# A nanobody against a Salinimonas YqcC family protein

The surface covered by this nanobody, on a YqcC family protein from Salinimonas, was made of helices and their adjoining loops, with charged side chains set around a hydrophobic patch. All structures and binding effects described here were computed, and none were measured.

Target sequence: MLYCAANYHQTIFCVPDKAFIQNQLTKIEQYLKQENLWSAKVPSDAAMSSATPFAADAMPFEQWLQFIYIPKMRDYLAQNDWVPDNMQVAPMAHEVFASNHLTLTHLLMTLDNLSRAKND

Starting nanobody: QVQLVESGGGLVQAGGSLRLACIASGRSLRYDARAWFRQAPGKEREFVAAIAPGGGTTYYGESVKGRFTISRDNAKNTVYLQMNRLKPEDTAVYFCAADYLLGLDPDNPRQYAFWGQGTQVTVSS

Here is the predicted structure of the unmutated complex.
């Protein structure tokens, strides 16, 4: 969903809102399921407790998305109007998948960009 | 719904100690980072301390390093802040926070999803 406004000159421009961000998370989840990247098995307690960025020492990146990123983003949006600041998740997606799964990388890039664009 | 409730604040003399606790409810936060921030009147919110999900890595703001200790008890879904050698400049409302994304700066308050309502700490000279 987008919030759209007109300025003094009747120029219409739109900005993303909370509902748009929630829809982006749903698209990421759906993509992971459609591409057989969605795991039926929950990572171990040790893996879920990793202090390494993206839990890279403990689980594949797509499992970090499924079990850490998506749930934490949904929790954040339940108590906030926007995404956390300065997210850089898309560069990791590019490192892991390179030219594969570009749809996923672009969905993550959209959210990263919103994390830097809000100036309110 | 996750809720965070701080306790242990109060009035204390300079040089004294306090221990704050922050109990979480709604779900276990054992896989989330936990943090403390503080805000004095008229000032920006200041990072105090953070502790990683595994409990082995801690972070401290420069003004409190060596005096404050953060710890967690996952069985009680609780994070603690032990504050020693308190100074009048430590006077603030102390907030606990939880749930930030890995690879982000733990001292950025906008990266935490859950916040308590705060507990007042007042240090008299």
């Amino acid at each position: 969903m987008l919030y759209c406004a007109a300025n003094y000159h009747q120029t219409i421009f739109c900005v993303p809102d909370k509902a748009f961000i929630q829809n982006q998370l749903t698209k990421i989840e759906q993509y992971l399921k459609q591409e057989n990247l969605w795991s039926a098995k929950v990572p171990s307690d040790a893996a879920m407790s990793s202090a390494t960025p993206f839990a890279a020492d403990a689980m594949p990146f797509e499992q970090w998305l499924q079990f850490i990123y998506i749930p934490k983003m949904r929790d954040y949006l339940a108590q906030n109007d926007w995404v956390p600041d300065n997210m850089q998740v898309a560069p990791m997606a590019h490192e892991v998948f390179a030219s594969n799964h570009l749809t996923l990388t672009h969905l993550l890039m959209t959210l990263d960009n919103l994390s830097r664009a809000k100036n309110d | 719904q996750v809720q965070l409730v701080e306790s242990g604040g109060g009035l204390v003399q300079a040089g004294g100690s306090l221990r704050l606790a922050c109990i979480a409810s709604g779900r276990s936060l054992r896989y989330d980072a936990r943090a403390w921030f503080r805000q004095a009147p008229g000032k920006e919110r200041e990072f105090v301390a953070a502790i990683a999900p595994g409990g082995g890595t801690t972070y401290y703001g420069e003004s409190v390093k060596g005096r404050f200790t953060i710890s967690r008890d996952n069985a009680k879904n609780t994070v603690y802040l032990q504050m020693n050698r308190l100074k009048p400049e430590d006077t603030a409302v102390y907030f606990c926070a939880a749930d930030y994304l890995l690879g982000l700066d733990p001292d950025n308050p906008r990266q935490y999803a859950f916040w308590g309502q705060g507990t007042q700490v007042t240090v008299s000279s």

Numbering runs sequentially along each chain, without an antibody scheme. At the start, the binder's CDR1 formed salt bridges from R27, R30 and D32 to target D75, D45 and K72, respectively, while CDR3 reached across target Y69 to M87. A script chose the swaps, all in the binder. Each candidate was built on the parent sequence, meaning the best design so far, and compared with it.

## Y112G

Y112G made the binder a much worse predicted partner for the target. This CDR3 tyrosine had only grazed target Y76 and N80, yet the candidate had no reliable pose. Such light contacts do not explain the loss. The ring may have supported the loop's shape, which flexible glycine could not do.

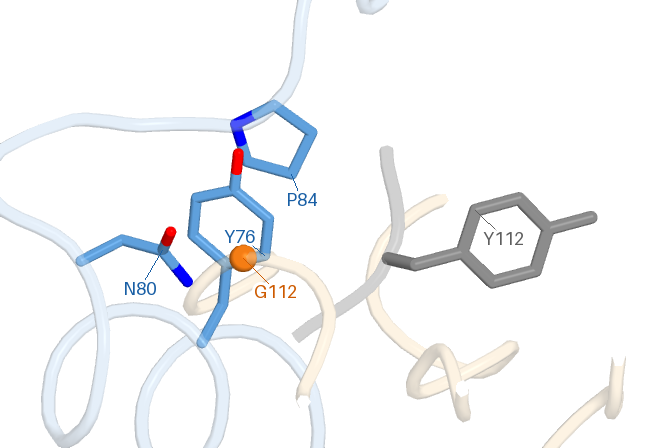
Y112G overlaid on the parent's pose near target Y76, N80 and P84, with the old side chain gray, the new one orange and target residues blue. In every panel, a dashed line is a polar contact in that particular model; the text follows the consensus of the predictions, so the two can differ.

## F114Y

Introduced into the parent sequence, F114Y produced essentially no net change in predicted binding. In CDR3, phenylalanine had rested against target D75 and Q79, while tyrosine kept only the Q79 contact. This polar edge apparently tolerated a hydroxyl without rewarding it, and F114 stayed.

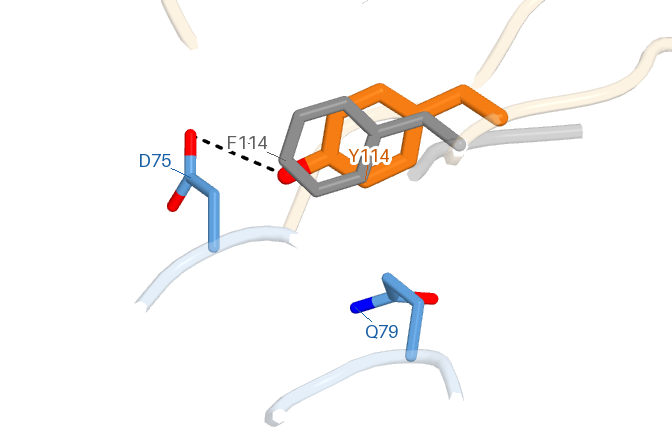
F114Y beside target D75 and Q79.

## R30L and L101F

The call for R30L with L101F was that predicted binding went sharply down. R30 in CDR1 had paired with target D45, and L101 in CDR3 had nestled against target Y69, K72 and M87. The candidate could not be placed with confidence. Leucine cannot form the salt bridge, and phenylalanine may have crowded the patch, so either swap could have been responsible.

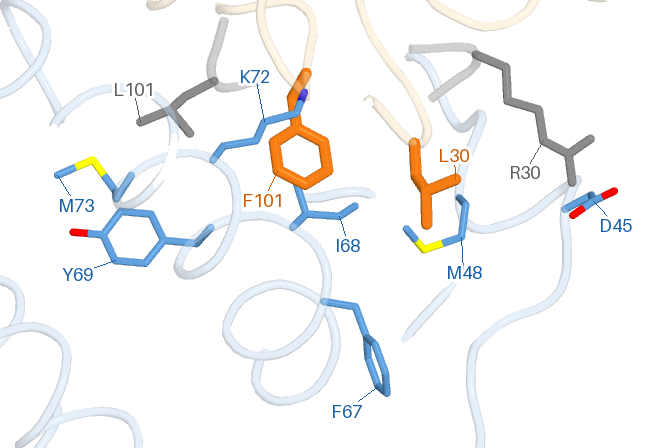
R30L and L101F overlaid on the parent's pose, with target D45, M48, Y69, K72 and M73.

## N108D and R110K

Per the model, binding after N108D and R110K moved far downward. In CDR3, N108 had brushed target D85, while R110 had formed a salt bridge with it and a backbone hydrogen bond to target Y76. No dependable pose emerged. An added acid might have repelled D85, and lysine, though still positive, offers fewer hydrogen bonds than arginine.

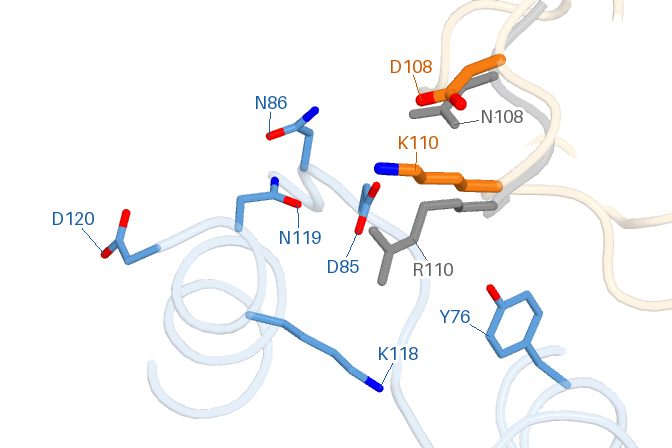
N108D and R110K with target Y76, D85 and N86.

## Y31W

Y31W made the nanobody bind worse in the prediction. The CDR1 tyrosine had hydrogen-bonded to target D45 and lain against D45 and M48, whereas the tryptophan candidate's placement was uncertain. Tryptophan is bulkier and lacks the hydroxyl, which suggests that this site wanted more than just an aromatic ring.

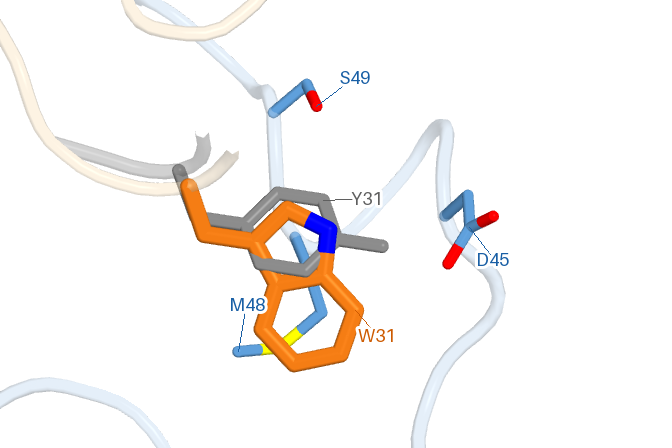
Y31W near target D45, M48 and S49.

## Y100L

In the parent sequence, Y100L produced a large gain in predicted binding. The CDR3 tyrosine had made a backbone hydrogen bond to target K72, which leucine only skimmed. Farther along the loop, binder R110 gained a backbone-to-backbone hydrogen bond with target D85. The contacts at position 100 do not account for the gain, but the smaller side chain may have let CDR3 settle differently. This candidate became the parent sequence.

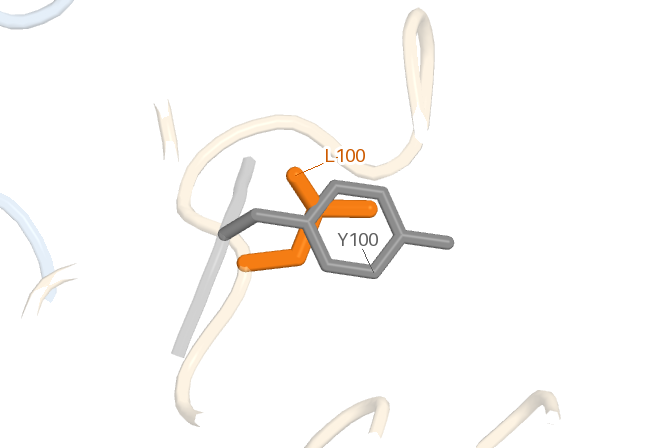
Y100L, with no target residue near enough to be drawn.

## A52G

For A52G, the computed call was that binding went down. The CDR2 alanine had lightly touched target A51, and glycine made no lasting contact. In CDR3, N108 lost a hydrogen bond to target D85, and R110 lost its backbone bonds to target Y76 and D85. Removing a methyl group may have altered how the loops sat together in this parent sequence, which kept its alanine.

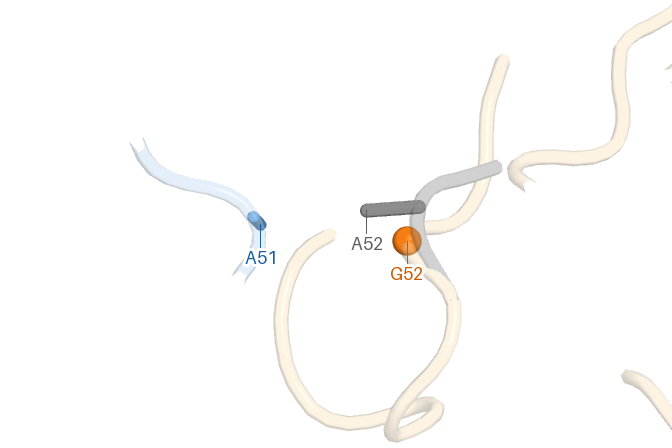
A52G beside target A51.

## Y31L and L102S

After Y31L and L102S, modelled binding moved steeply downward. Y31 had held target D45 and M48 from CDR1, and L102 in CDR3 had leaned on target W64 and M87. The model found no convincing pose. Leucine cannot supply tyrosine's hydrogen bond, and small, polar serine is a poor cover for hydrophobic side chains, so both swaps plausibly cost something.

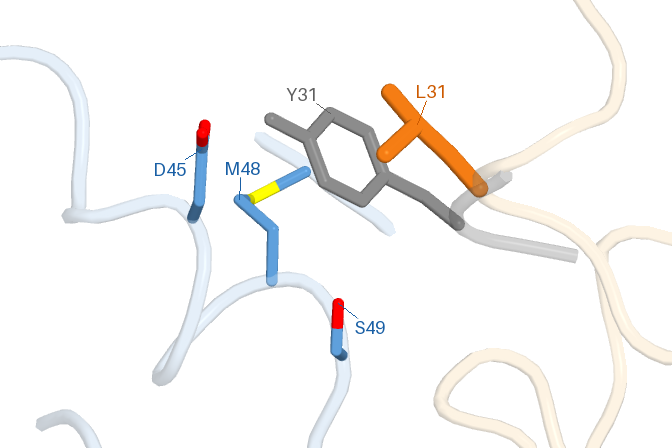
Y31L overlaid on the parent's pose, with target D45, M48 and S49.

## D32W and F114N

Together, D32W and F114N made the expected binding much worse. D32 in CDR1 had formed a salt bridge with target K72, and the F114 ring in CDR3 had covered target D75 and Q79. The candidate's position was unresolved. One swap replaced a charge with bulk and the other removed a broad packing surface, and their effects could not be separated.

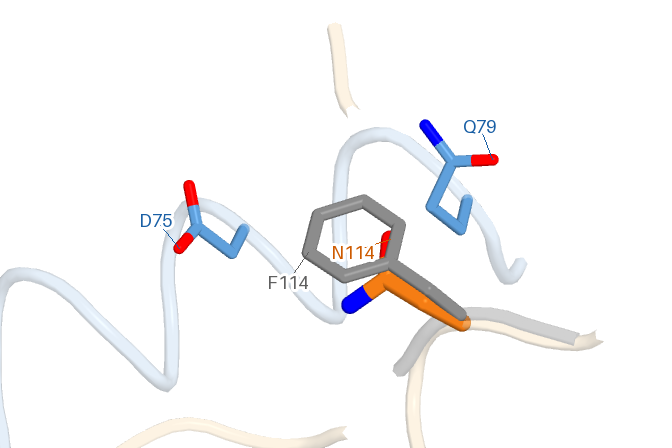
F114N overlaid on the parent's pose, with target D75 and Q79.

## Y31S and L101V

Placed in the parent sequence, Y31S and L101V produced a large predicted loss of binding. Y31 had engaged target D45 and M48, and L101 had been in contact with target K72, M73, P84 and M87. No trustworthy pose remained. Serine keeps a hydroxyl and valine stays hydrophobic, but both may have been too short to reach those partners.

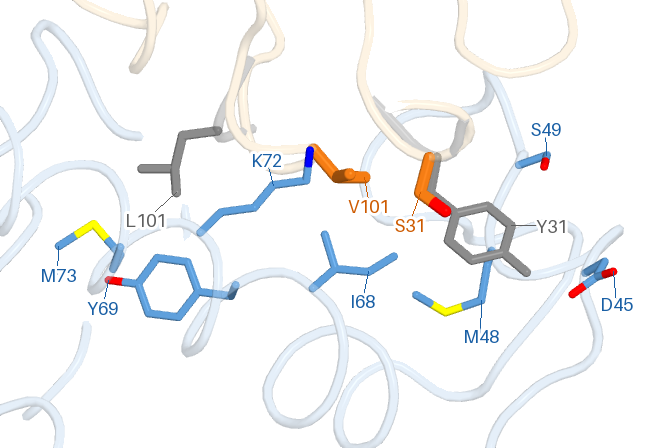
Y31S and L101V overlaid on the parent's pose, with target D45, M48, Y69, K72 and M73.

## L101S and Y112V

The call for L101S with Y112V was that computed binding fell a long way. L101 had filled the patch around target M73 and M87, while Y112 had just grazed target Y76. The candidate did not settle into a clear pose. Serine would leave the patch poorly covered, and valine removed the same ring whose loss had been costly in Y112G.

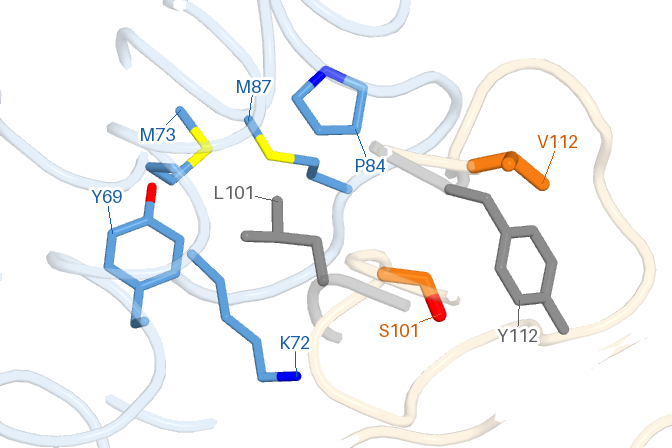
L101S and Y112V overlaid on the parent's pose, with target Y69, K72, M73, P84 and M87.

## G56D and G103I

Per the model, binding after G56D and G103I moved upward. Neither glycine had made a persistent target contact, and D56 in CDR2 made none either. I103 in CDR3, however, packed against target A51 and P53. A branched hydrocarbon suits those nonpolar loop residues, making it the likelier contributor, although neither swap was tested alone. Both entered the parent sequence.

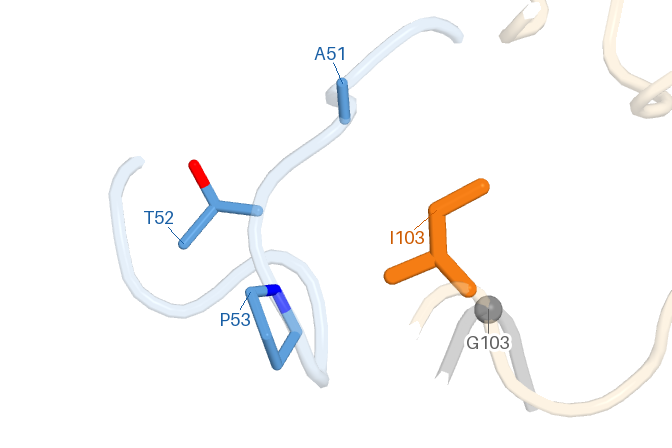
G103I with target A51, T52 and P53.

## R27Y and L102H

R27Y with L102H made the binder much worse by prediction, and its pose shifted. In CDR1, the R27 salt bridge to target D75 gave way to a faint tyrosine contact with target M48. In CDR3, H102 lay against target P53, where leucine had covered W64 and M87.

Binder R30 and D32 also lost their salt bridges to target D45 and K72. New hydrogen bonds from binder V2 and S28 to target Q79 and D75, respectively, apparently did not compensate, nor did moving binder D99 away from the like charge of D75.

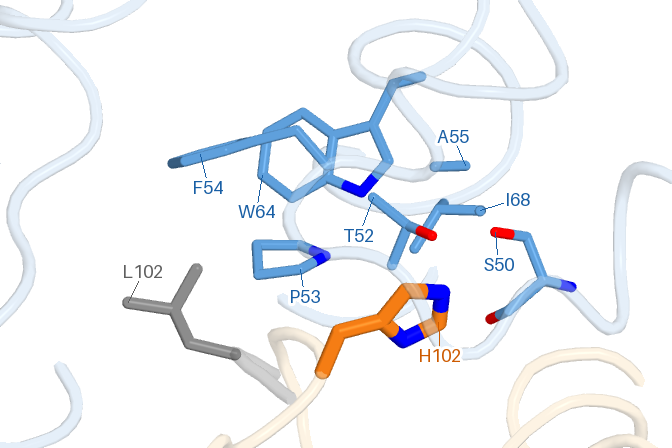
L102H with target P53, F54 and W64.

## T57S and L101N

Introduced together, T57S and L101N produced a severe loss in modelled binding. T57 in CDR2 had only brushed target A51, whereas L101 had sat against target Y69, M73, P84 and M87. The resulting pose was unreliable. Asparagine is close to leucine in size but polar, so it seems the likelier cause, though T57S was not tested separately.

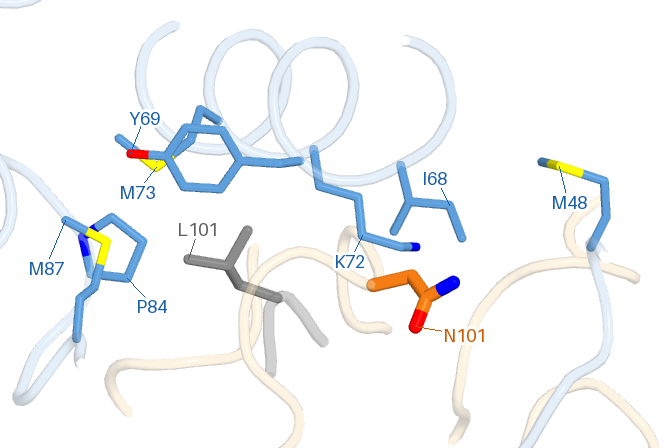
L101N overlaid on the parent's pose, with target Y69, K72, M73, P84 and M87.

## A52G and P106Y

For A52G with P106Y, the call was that predicted binding went up. Glycine again gave up the light touch on target A51, and CDR3 position 106 had no steady target contact as either proline or tyrosine. The contacts leave this gain unexplained, though a change in loop shape is possible. A52G alone had lowered predicted binding in an earlier parent sequence, so either P106Y or the intervening swaps may have changed its effect. Both swaps were carried forward.

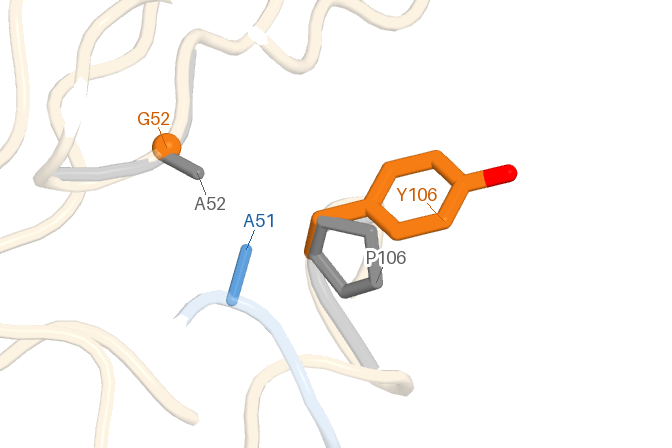
A52G and P106Y with target A51.

## L101I and Q111Y

Modelled binding after L101I and Q111Y moved far downward. In CDR3, isoleucine kept leucine's contacts with target K72, M73 and P84 but lost Y69 and M87. Y111 preserved glutamine's hydrogen bond to the target D85 backbone and added packing against P84 and D85.

Binder R110 gained a salt bridge to D85 but lost its backbone bond there, and binder N108 lost its hydrogen bond to the same residue. Isoleucine's different branching may have fitted poorly, or the new ring may have displaced the loop. The parent sequence was retained.

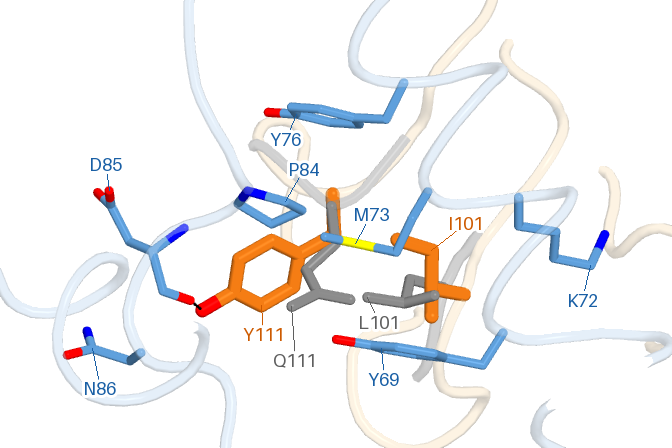
L101I and Q111Y with target Y69, K72, M73, P84 and D85.

## The final design

The best design came from the A52G and P106Y candidate and also carried G56D, Y100L and G103I. It had a confidently modelled interface and was predicted to bind far better than the starting nanobody.

Final nanobody: QVQLVESGGGLVQAGGSLRLACIASGRSLRYDARAWFRQAPGKEREFVAAIGPGGDTTYYGESVKGRFTISRDNAKNTVYLQMNRLKPEDTAVYFCAADLLLILDYDNPRQYAFWGQGTQVTVSS

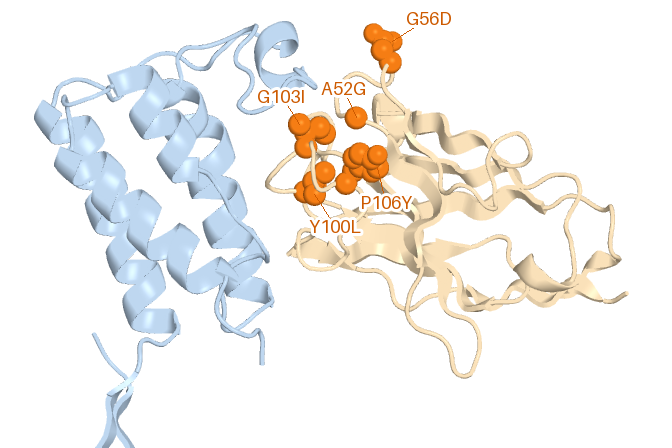
The whole final complex, with the target pale blue, the binder pale orange and side chains that differ from the start as orange spheres.

## What the predictions favored

The predictions favored an aliphatic stretch in CDR3, with binder L101 against target Y69, K72, M73, P84 and M87, L102 against W64 and M87, and I103 and L104 on the loop around target P53. Every candidate that replaced L101 or L102 fared far worse, although each also carried a second swap.

Around that core, the favored design paired binder R27, R30 and D32 with target D75, D45 and K72, and binder D99 also bridged to K72. Binder Y31 offered a ring and a hydroxyl to target D45 and M48, while N108, R110 and Q111 hydrogen-bonded to target D85. Either phenylalanine or tyrosine served at binder position 114.

Away from the main contacts, the model preferred leucine to tyrosine at binder position 100 and favored keeping Y112. It argued against polar or reshaped side chains in the leucine core, tryptophan at position 31, removing the CDR1 charges and adding an acid beside target D85, although most of these warnings rest on paired swaps.